The binder covered a surface of a phage envelope protein from bacteria where loops, helices and strands meet, mixing aromatic and aliphatic side chains with polar groups and exposed backbone. The structures were modelled, so every binding effect described here is a prediction, not a measurement.

Target sequence: MFTIAQIKEAHNKVKSGADFPKYIQDLINLGVIGYDTFVTDGHVEYFGSNNYRTTAKETYDTLAVATSANKERFIELLVMHQEGQTDYLTFCQQAAQCGIAQWTVNIIDKTCTYYDCNQNSILIEKIPL

The starting design, a 73-residue helical minibinder: QSPLRRFAEAMRRIRRALRAGRPPTEALKEEAIEALLEMPPEDALHQFLRDTLEDPGVLAVFREIMEAAQRRQ

Folding the sequences together gives this model.
């Protein structure tokens, strides 16, 4: 079973966006199937086979996540972020205001799925790795 | 201008060139590579996700840029 220390070692090798595919490959080699990023505080849960999970700690102060999702507005803000108009923390604040509680990267399926507070799938994107 | 914005603008221009039937210039690809090398890692996921909504020609150039950036690190 992979440990948070092994994930931290893989993450420490990442210096820029250019390293993202290598980071994903390192996670695969550790047996990681995917990870959940939680909008409320930025903590990440890495998961593998047999319901194994390990957690990376929060990265920012708690955000209030709206109880109803606004999909159309979230897509507008996501595109603005992808175009570089907002930094990561600002994007997380906007996602929380739009009712996005988490997103899940599935490395096997090569998808990122955005969920509301009730685990409803709001948006699914493919990862071109 | 942030690395994320520079990368996004370069990729938009690459998409436009490909839609017009023209290959992107080497200078334009170089702009994308440089921005990617400066991009904070936490921004990369969402930049890559946007590209899954584009055609295969854009994806091929994106992979070329990623490979070139990796070789320089």
């Amino acid at each position: 079973m992979f440990t948070i220390a092994q994930i931290k070692e893989a993450h420490n090798k990442v210096k820029s966006g250019a390293d993202f595919p290598k980071y994903i490959q390192d996670l695969i080699n550790l047996g990681v199937i995917g990870y959940d990023t939680f909008v409320t505080d930025g903590h990440v849960e890495y998961f593998g086979s047999n319901n194994y999970r390990t957690t990376a700690k929060e990265t920012y102060d708690t955000l209030a996540v709206a109880t109803s999702a606004n999909k159309e507005r979230f897509i507008e803000l996501l595109v603005m972020h992808q175009e570089g108009q907002t930094d990561y923390l600002t994007f997380c604040q906007q996602a929380a205001q739009c009712g996005i509680a988490q997103w899940t990267v599935n490395i096997i399926d090569k998808t990122c799925t955005y969920y509301d507070c009730n685990q409803n799938s709001i948006l699914i994107e493919k990862i071109p790795l | 201008q942030s690395p994320l914005r520079r990368f996004a603008e370069a990729m938009r221009r690459i998409r436009r060139a490909l839609r017009a039937g023209r290959p992107p210039t080497e200078a334009l690809k170089e702009e994308a590579i440089e921005a990617l090398l400066e991009m904070p890692p936490e921004d990369a996921l969402h930049q890559f996700l946007r590209d899954t909504l584009e055609d295969p020609g854009v994806l091929a150039v994106f992979r070329e840029i990623m490979e070139a950036a990796q070789r320089r690190q």

The binder's third helix lay at the centre, with Leu45 and Phe48 against target Phe20, His46 among target His81, Phe91, Trp103 and Tyr114, and Leu49 against target Cys112, Glu125 and Ile127. Its first helix lay by target Glu83 and Gly84, while its second and fourth reached target Ala18. Each mutant was compared with the reference, the best design up to that point.

For L37Q+M39N+L59F, the predicted effect was strongly negative. Binder Met39 had rested on target Gly17, with a hydrogen bond between their backbones, Leu59 had lain against target Pro128, and Leu37 had grazed target Ser16 and Ala18. The mutant could not be placed reliably. Replacing two hydrophobic side chains with amides may have cost packing, but the three substitutions could not be separated.

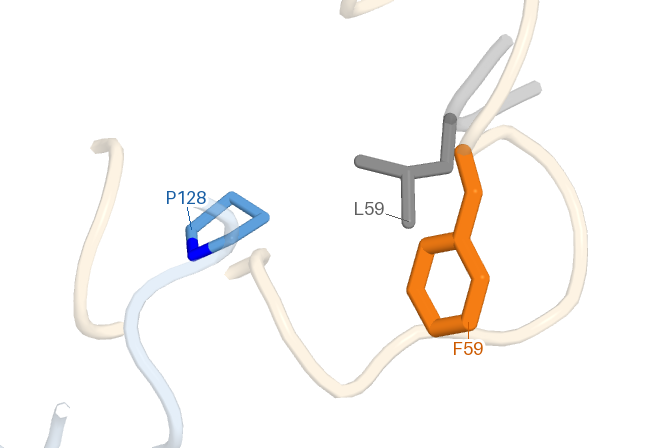
L59F near target Pro128, laid onto the earlier pose, with the old side chain gray, the new one orange and target residues blue. Only one of the repeated predictions is pictured each time, with dashes for its possible hydrogen bonds; the text follows the consensus of the predictions, so the two can differ.

With L36F, the modelled interface deteriorated. Leu36, in the binder's second helix, had fitted against target Gly17 and Ala18, and the mutant's position became uncertain. Such small residues bring a neighbour close to the target backbone, perhaps leaving little room for a rigid ring.

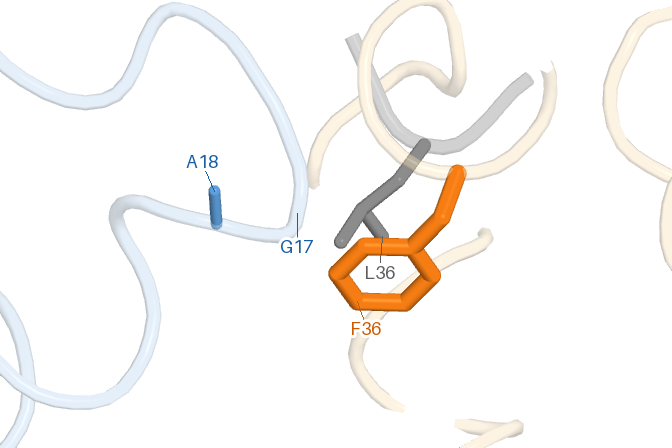
L36F beside target Gly17 and Ala18.

A44I made essentially no predicted difference. In the binder's third helix, isoleucine kept alanine's contact with target Phe20 and added Val14. Binder Arg5 and Leu49 gained contacts too, but His46 lost target Trp103 and its backbone hydrogen bond to Gln82, and Leu49 lost target Cys112. Gains and losses may have cancelled, and the reference stayed.

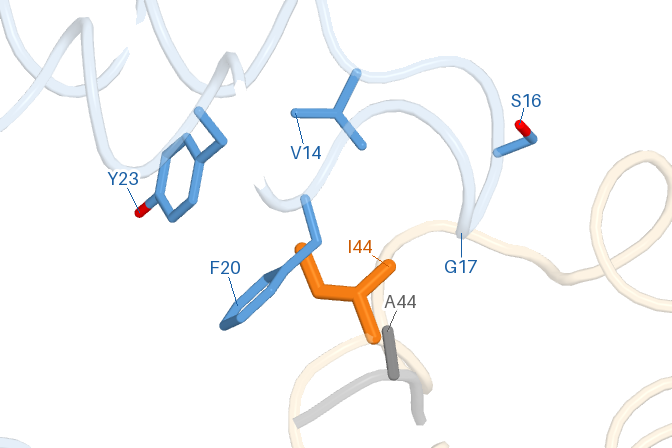
A44I among target Val14, Phe20 and Tyr23.

The modelled interface improved with M66L, which became the reference. Leucine touched target Ala18 and Pro21 from the fourth helix, just as methionine had. Elsewhere, binder Phe48 gained contact with Pro21, and binder Gln70 formed a hydrogen bond to the Ala18 backbone. The less flexible leucine may have seated this helix more snugly.

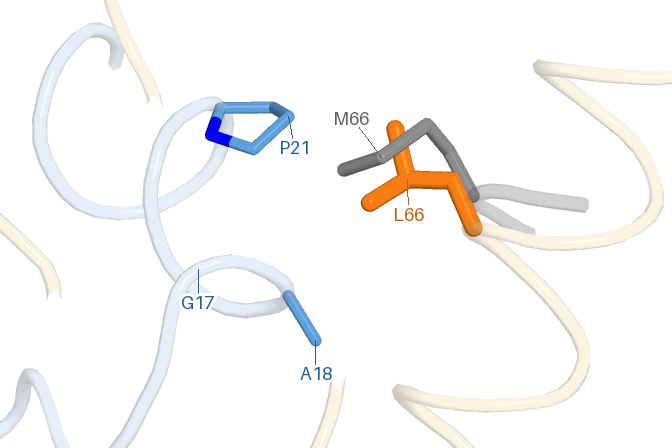
M66L beside target Gly17, Ala18 and Pro21.

L36N+F48L had a large negative predicted effect. Binder Leu36 had covered target Gly17 and Ala18, while Phe48 had spanned target Phe20, Pro21 and Leu129. No dependable binding arrangement emerged. Asparagine is polar and leucine is smaller than phenylalanine, so either could have weakened the hydrophobic cover.

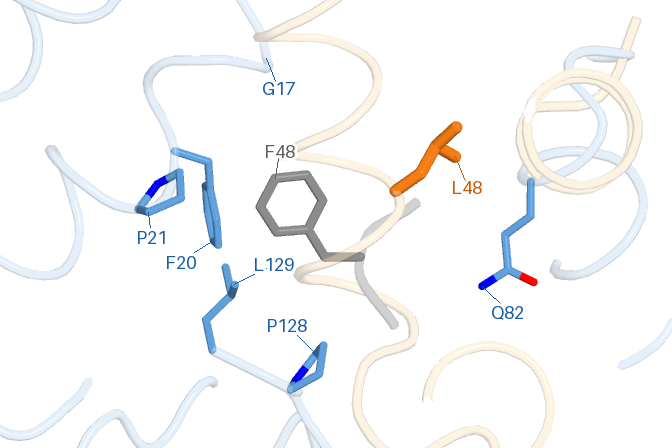
F48L near target Phe20, Pro21 and Leu129, laid onto the earlier pose.

Under L37I+F48N, the modelled interface deteriorated sharply, and the binder had no well-defined placement. Its Leu37 had only brushed the target, whereas Phe48 had occupied the hydrophobic patch around target Phe20. An amide there would probably give up both contact area and water without finding a polar partner.

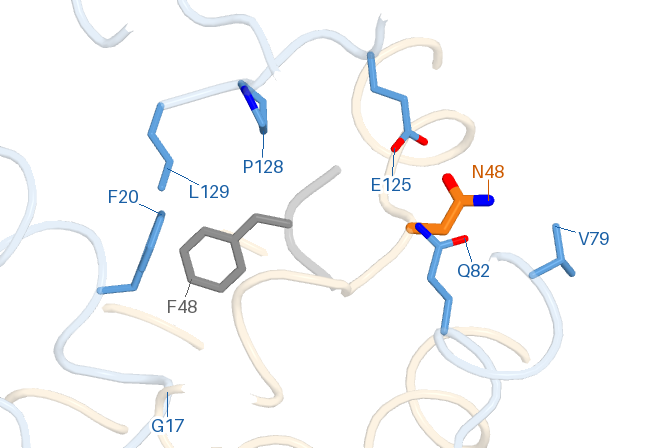
F48N near target Phe20, Pro128 and Leu129, laid onto the earlier pose.

L37I alone left the prediction about level and was not kept. Leucine had skimmed target Ser16 and Ala18, and isoleucine skimmed only Ser16. That tolerance pointed to F48N as the likely source of the preceding loss.

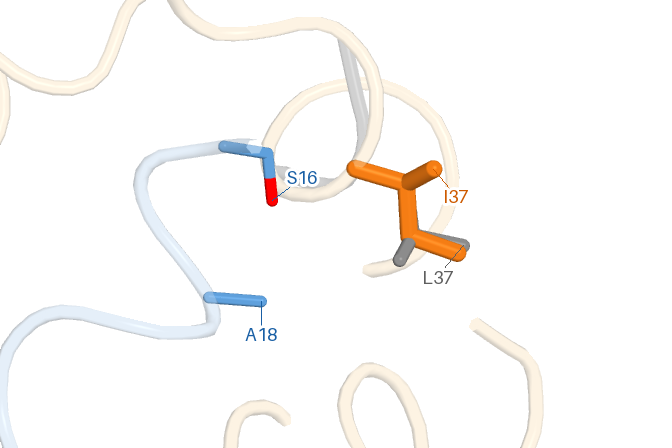
L37I beside target Ser16 and Ala18.

The predicted effect of L4Q was severely negative. Leu4, in the binder's first helix, had leaned on target His81 and Gly84, and with glutamine the binder could not be positioned with confidence. A long polar side chain may have suited this spot poorly, although the contacts did not explain so large a loss.

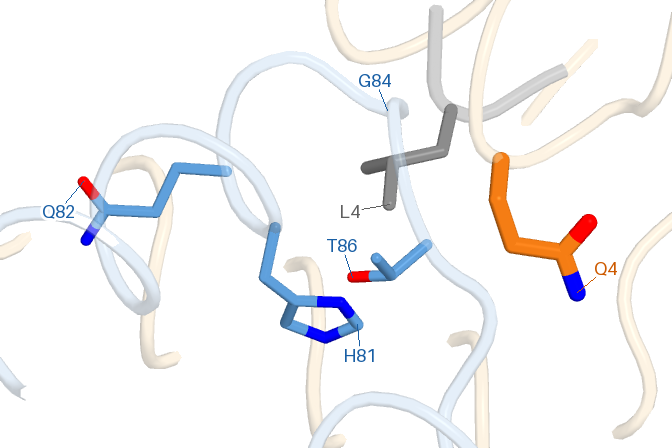
L4Q near target His81, Gln82 and Gly84.

R5M+P41G+Q47R made the modelled interface deteriorate markedly, leaving no trustworthy arrangement. Binder Arg5 had touched target Gly84, Pro41 had met target Val14 and Ser16, and Gln47 had hydrogen-bonded to the target's Gln82 backbone. Glycine removes packing surface and could have loosened the start of the third helix, but any of the substitutions might have been responsible.

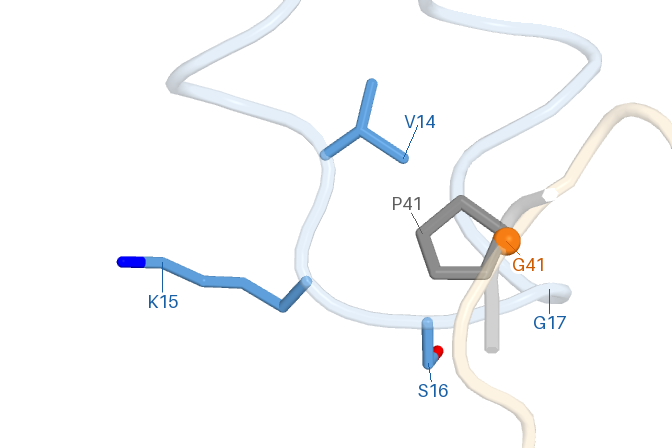
P41G near target Val14 and Ser16, laid onto the earlier pose.

For L36R+T52W, the predicted effect was again strongly negative, and the placement was unresolved. Arginine put a long, charged side chain where binder Leu36 had met target Gly17 and Ala18. Tryptophan added bulk at binder Thr52, a loop residue without a consistent target contact. Either could have interfered, though every replacement of Leu36 had now come with a loss.

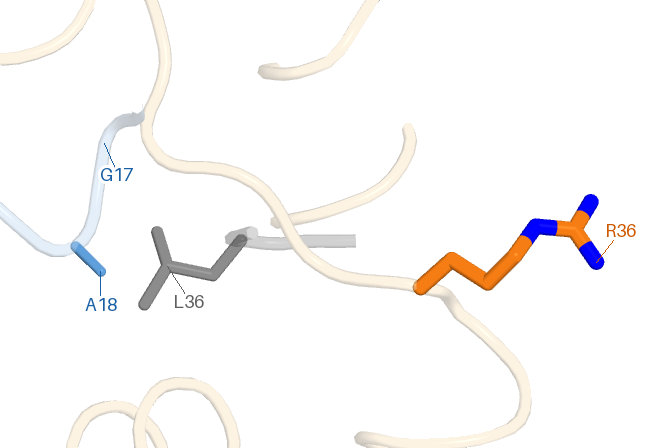
L36R near target Gly17 and Ala18, laid onto the earlier pose.

A8E+D43F+Q73H also caused a steep deterioration of the modelled interface, with no convincing placement. Binder Ala8 had sat against target Glu83, Asp43 had hydrogen-bonded to target His81, and Gln73 to target Ser16 and Asp19. Repulsion between the two glutamates and disrupted hydrogen bonds were both plausible causes.

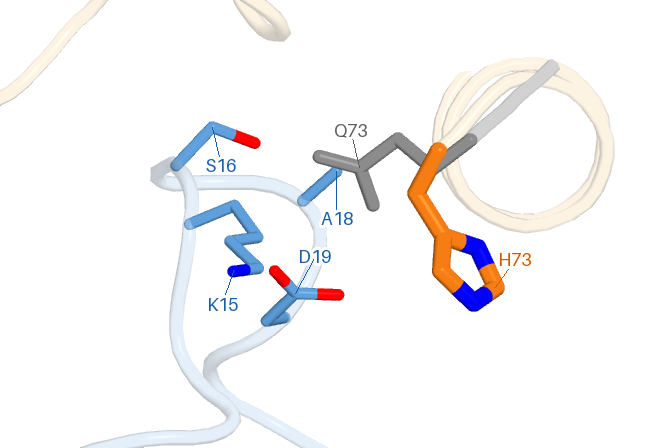
Q73H near target Ser16 and Asp19, laid onto the earlier pose.

M11R+P41F+R63L had a positive predicted effect and became the reference. Binder Phe41 kept proline's contacts with target Val14 and Ser16 and added His11, Phe20 and Tyr23, aromatic neighbours well suited to a ring. Binder Arg11 hydrogen-bonded to the target's Gln82 backbone, where methionine had made no lasting contact. Leu63 gave up arginine's hydrogen bond to the target's Pro128 backbone and merely grazed Leu129, while binder Phe48 lost target Pro21. The gains apparently outweighed the losses, though no single substitution could be credited.

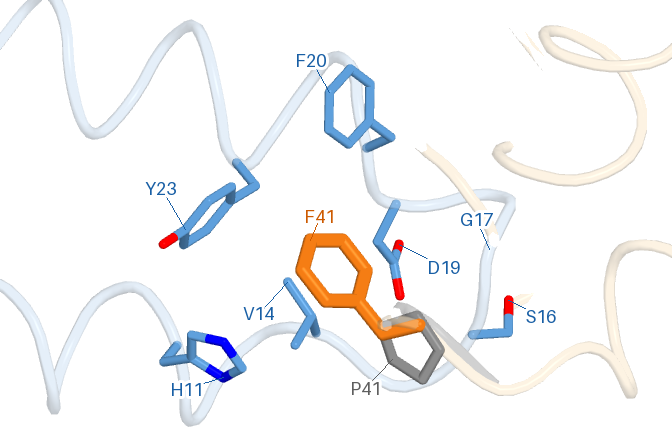
P41F among target His11, Val14, Ser16, Phe20 and Tyr23.

With Q47L+D51N+A69Q, the modelled interface deteriorated greatly and the binder's position was uncertain. Its Gln47 had lain against target Gln82, Asp51 had had no regular partner, and Ala69 had just reached target Ala18. Losing a polar side chain beside Gln82 or crowding Ala18 might have mattered, but the contacts could not decide.

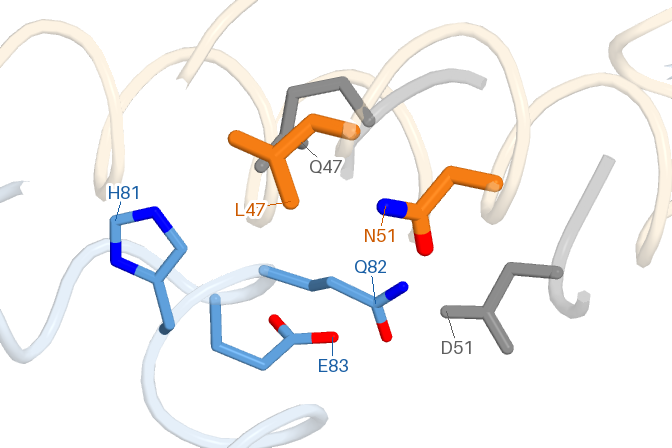
Q47L+D51N near target His81, Gln82 and Glu83, laid onto the earlier pose.

R11S by itself had a large negative predicted effect, yielding no reliable complex. Serine was probably too short to make binder Arg11's hydrogen bond to the target's Gln82 backbone. Earlier references had managed with methionine and no such bond, so side-chain length, or the changed background, may also have counted.

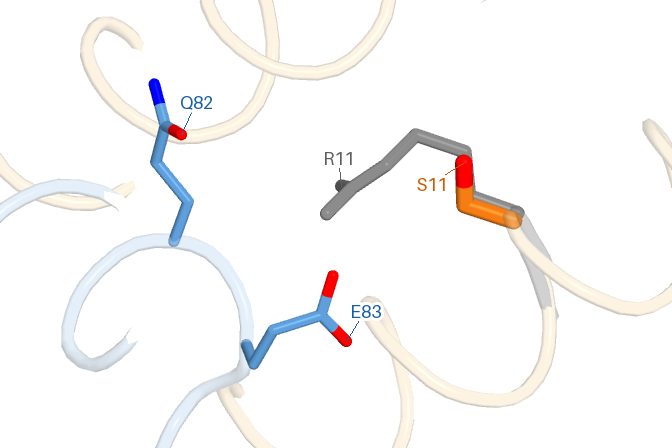
R11S near target Gln82 and Glu83, laid onto the earlier pose.

The modelled interface deteriorated heavily with L4Y+Q70N, and the placement was doubtful. Binder Leu4 had touched target Gly84, and Gln70 had hydrogen-bonded to the target's Ala18 backbone. Tyrosine may have been too bulky, or asparagine, one carbon shorter than glutamine, may have fallen short of its partner.

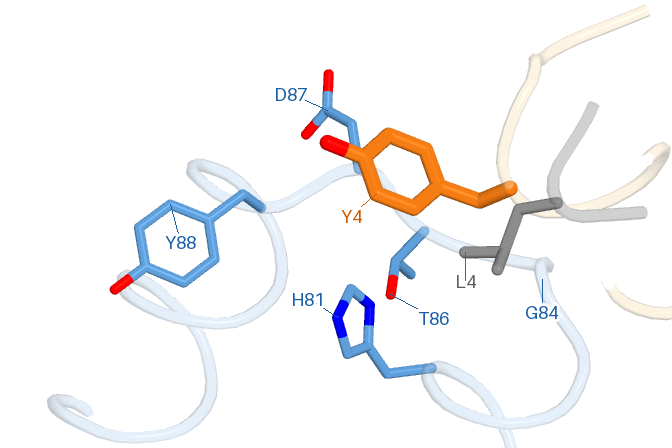
L4Y near target His81, Gly84 and Tyr88.

For L4S+L59Y, the predicted effect was positive, and the mutant became the reference. Binder Tyr59 retained leucine's packing against target Pro128 and added a hydrogen bond to its backbone, something phenylalanine's side chain could not offer. Ser4 only brushed target Glu83 and Gly84, and binder Asp43 lost its hydrogen bond to target His81. Tyrosine was a plausible source of the gain, but was not tested alone. Position 4 evidently did not require leucine in this combination.

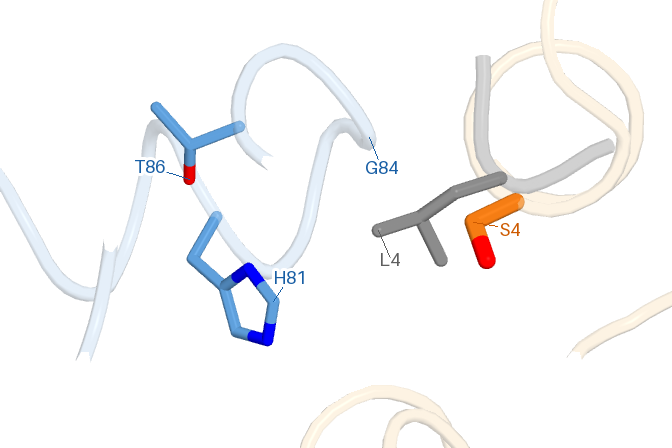
L4S near target His81, Gly84 and Thr86.

This was the best design overall, carrying L4S+M11R+P41F+L59Y+R63L+M66L, and its confidently modelled interface was far better than the starting one.

Final sequence: QSPSRRFAEARRRIRRALRAGRPPTEALKEEAIEALLEMPFEDALHQFLRDTLEDPGVYAVFLEILEAAQRRQ

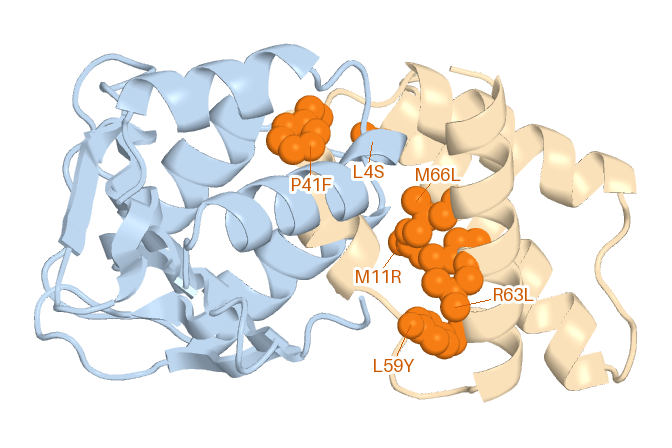
The final complex, with the target pale blue, the binder pale orange and the substituted side chains as orange spheres.

The predictions favored a hydrophobic centre around target Phe20, supplied by binder Phe41, Leu45 and Phe48, with leucines at binder positions 36 and 66 against target Ala18. Binder His46 and Leu49 also carried extensive contacts, although neither was varied. Around this centre, the favored designs offered side chains able to reach the target backbone: binder Arg11 and Gln47 to Gln82, Tyr59 to Pro128, and Gln70 to Ala18. Binder positions 37 and 44 tolerated isoleucine without benefit.

The clearest things to avoid, each tested alone, were phenylalanine at binder position 36, glutamine at 4 and serine in place of Arg11. Less certainly, because they came in combinations, the predictions argued against shrinking Phe48, making position 36 polar, or placing an acid opposite target Glu83.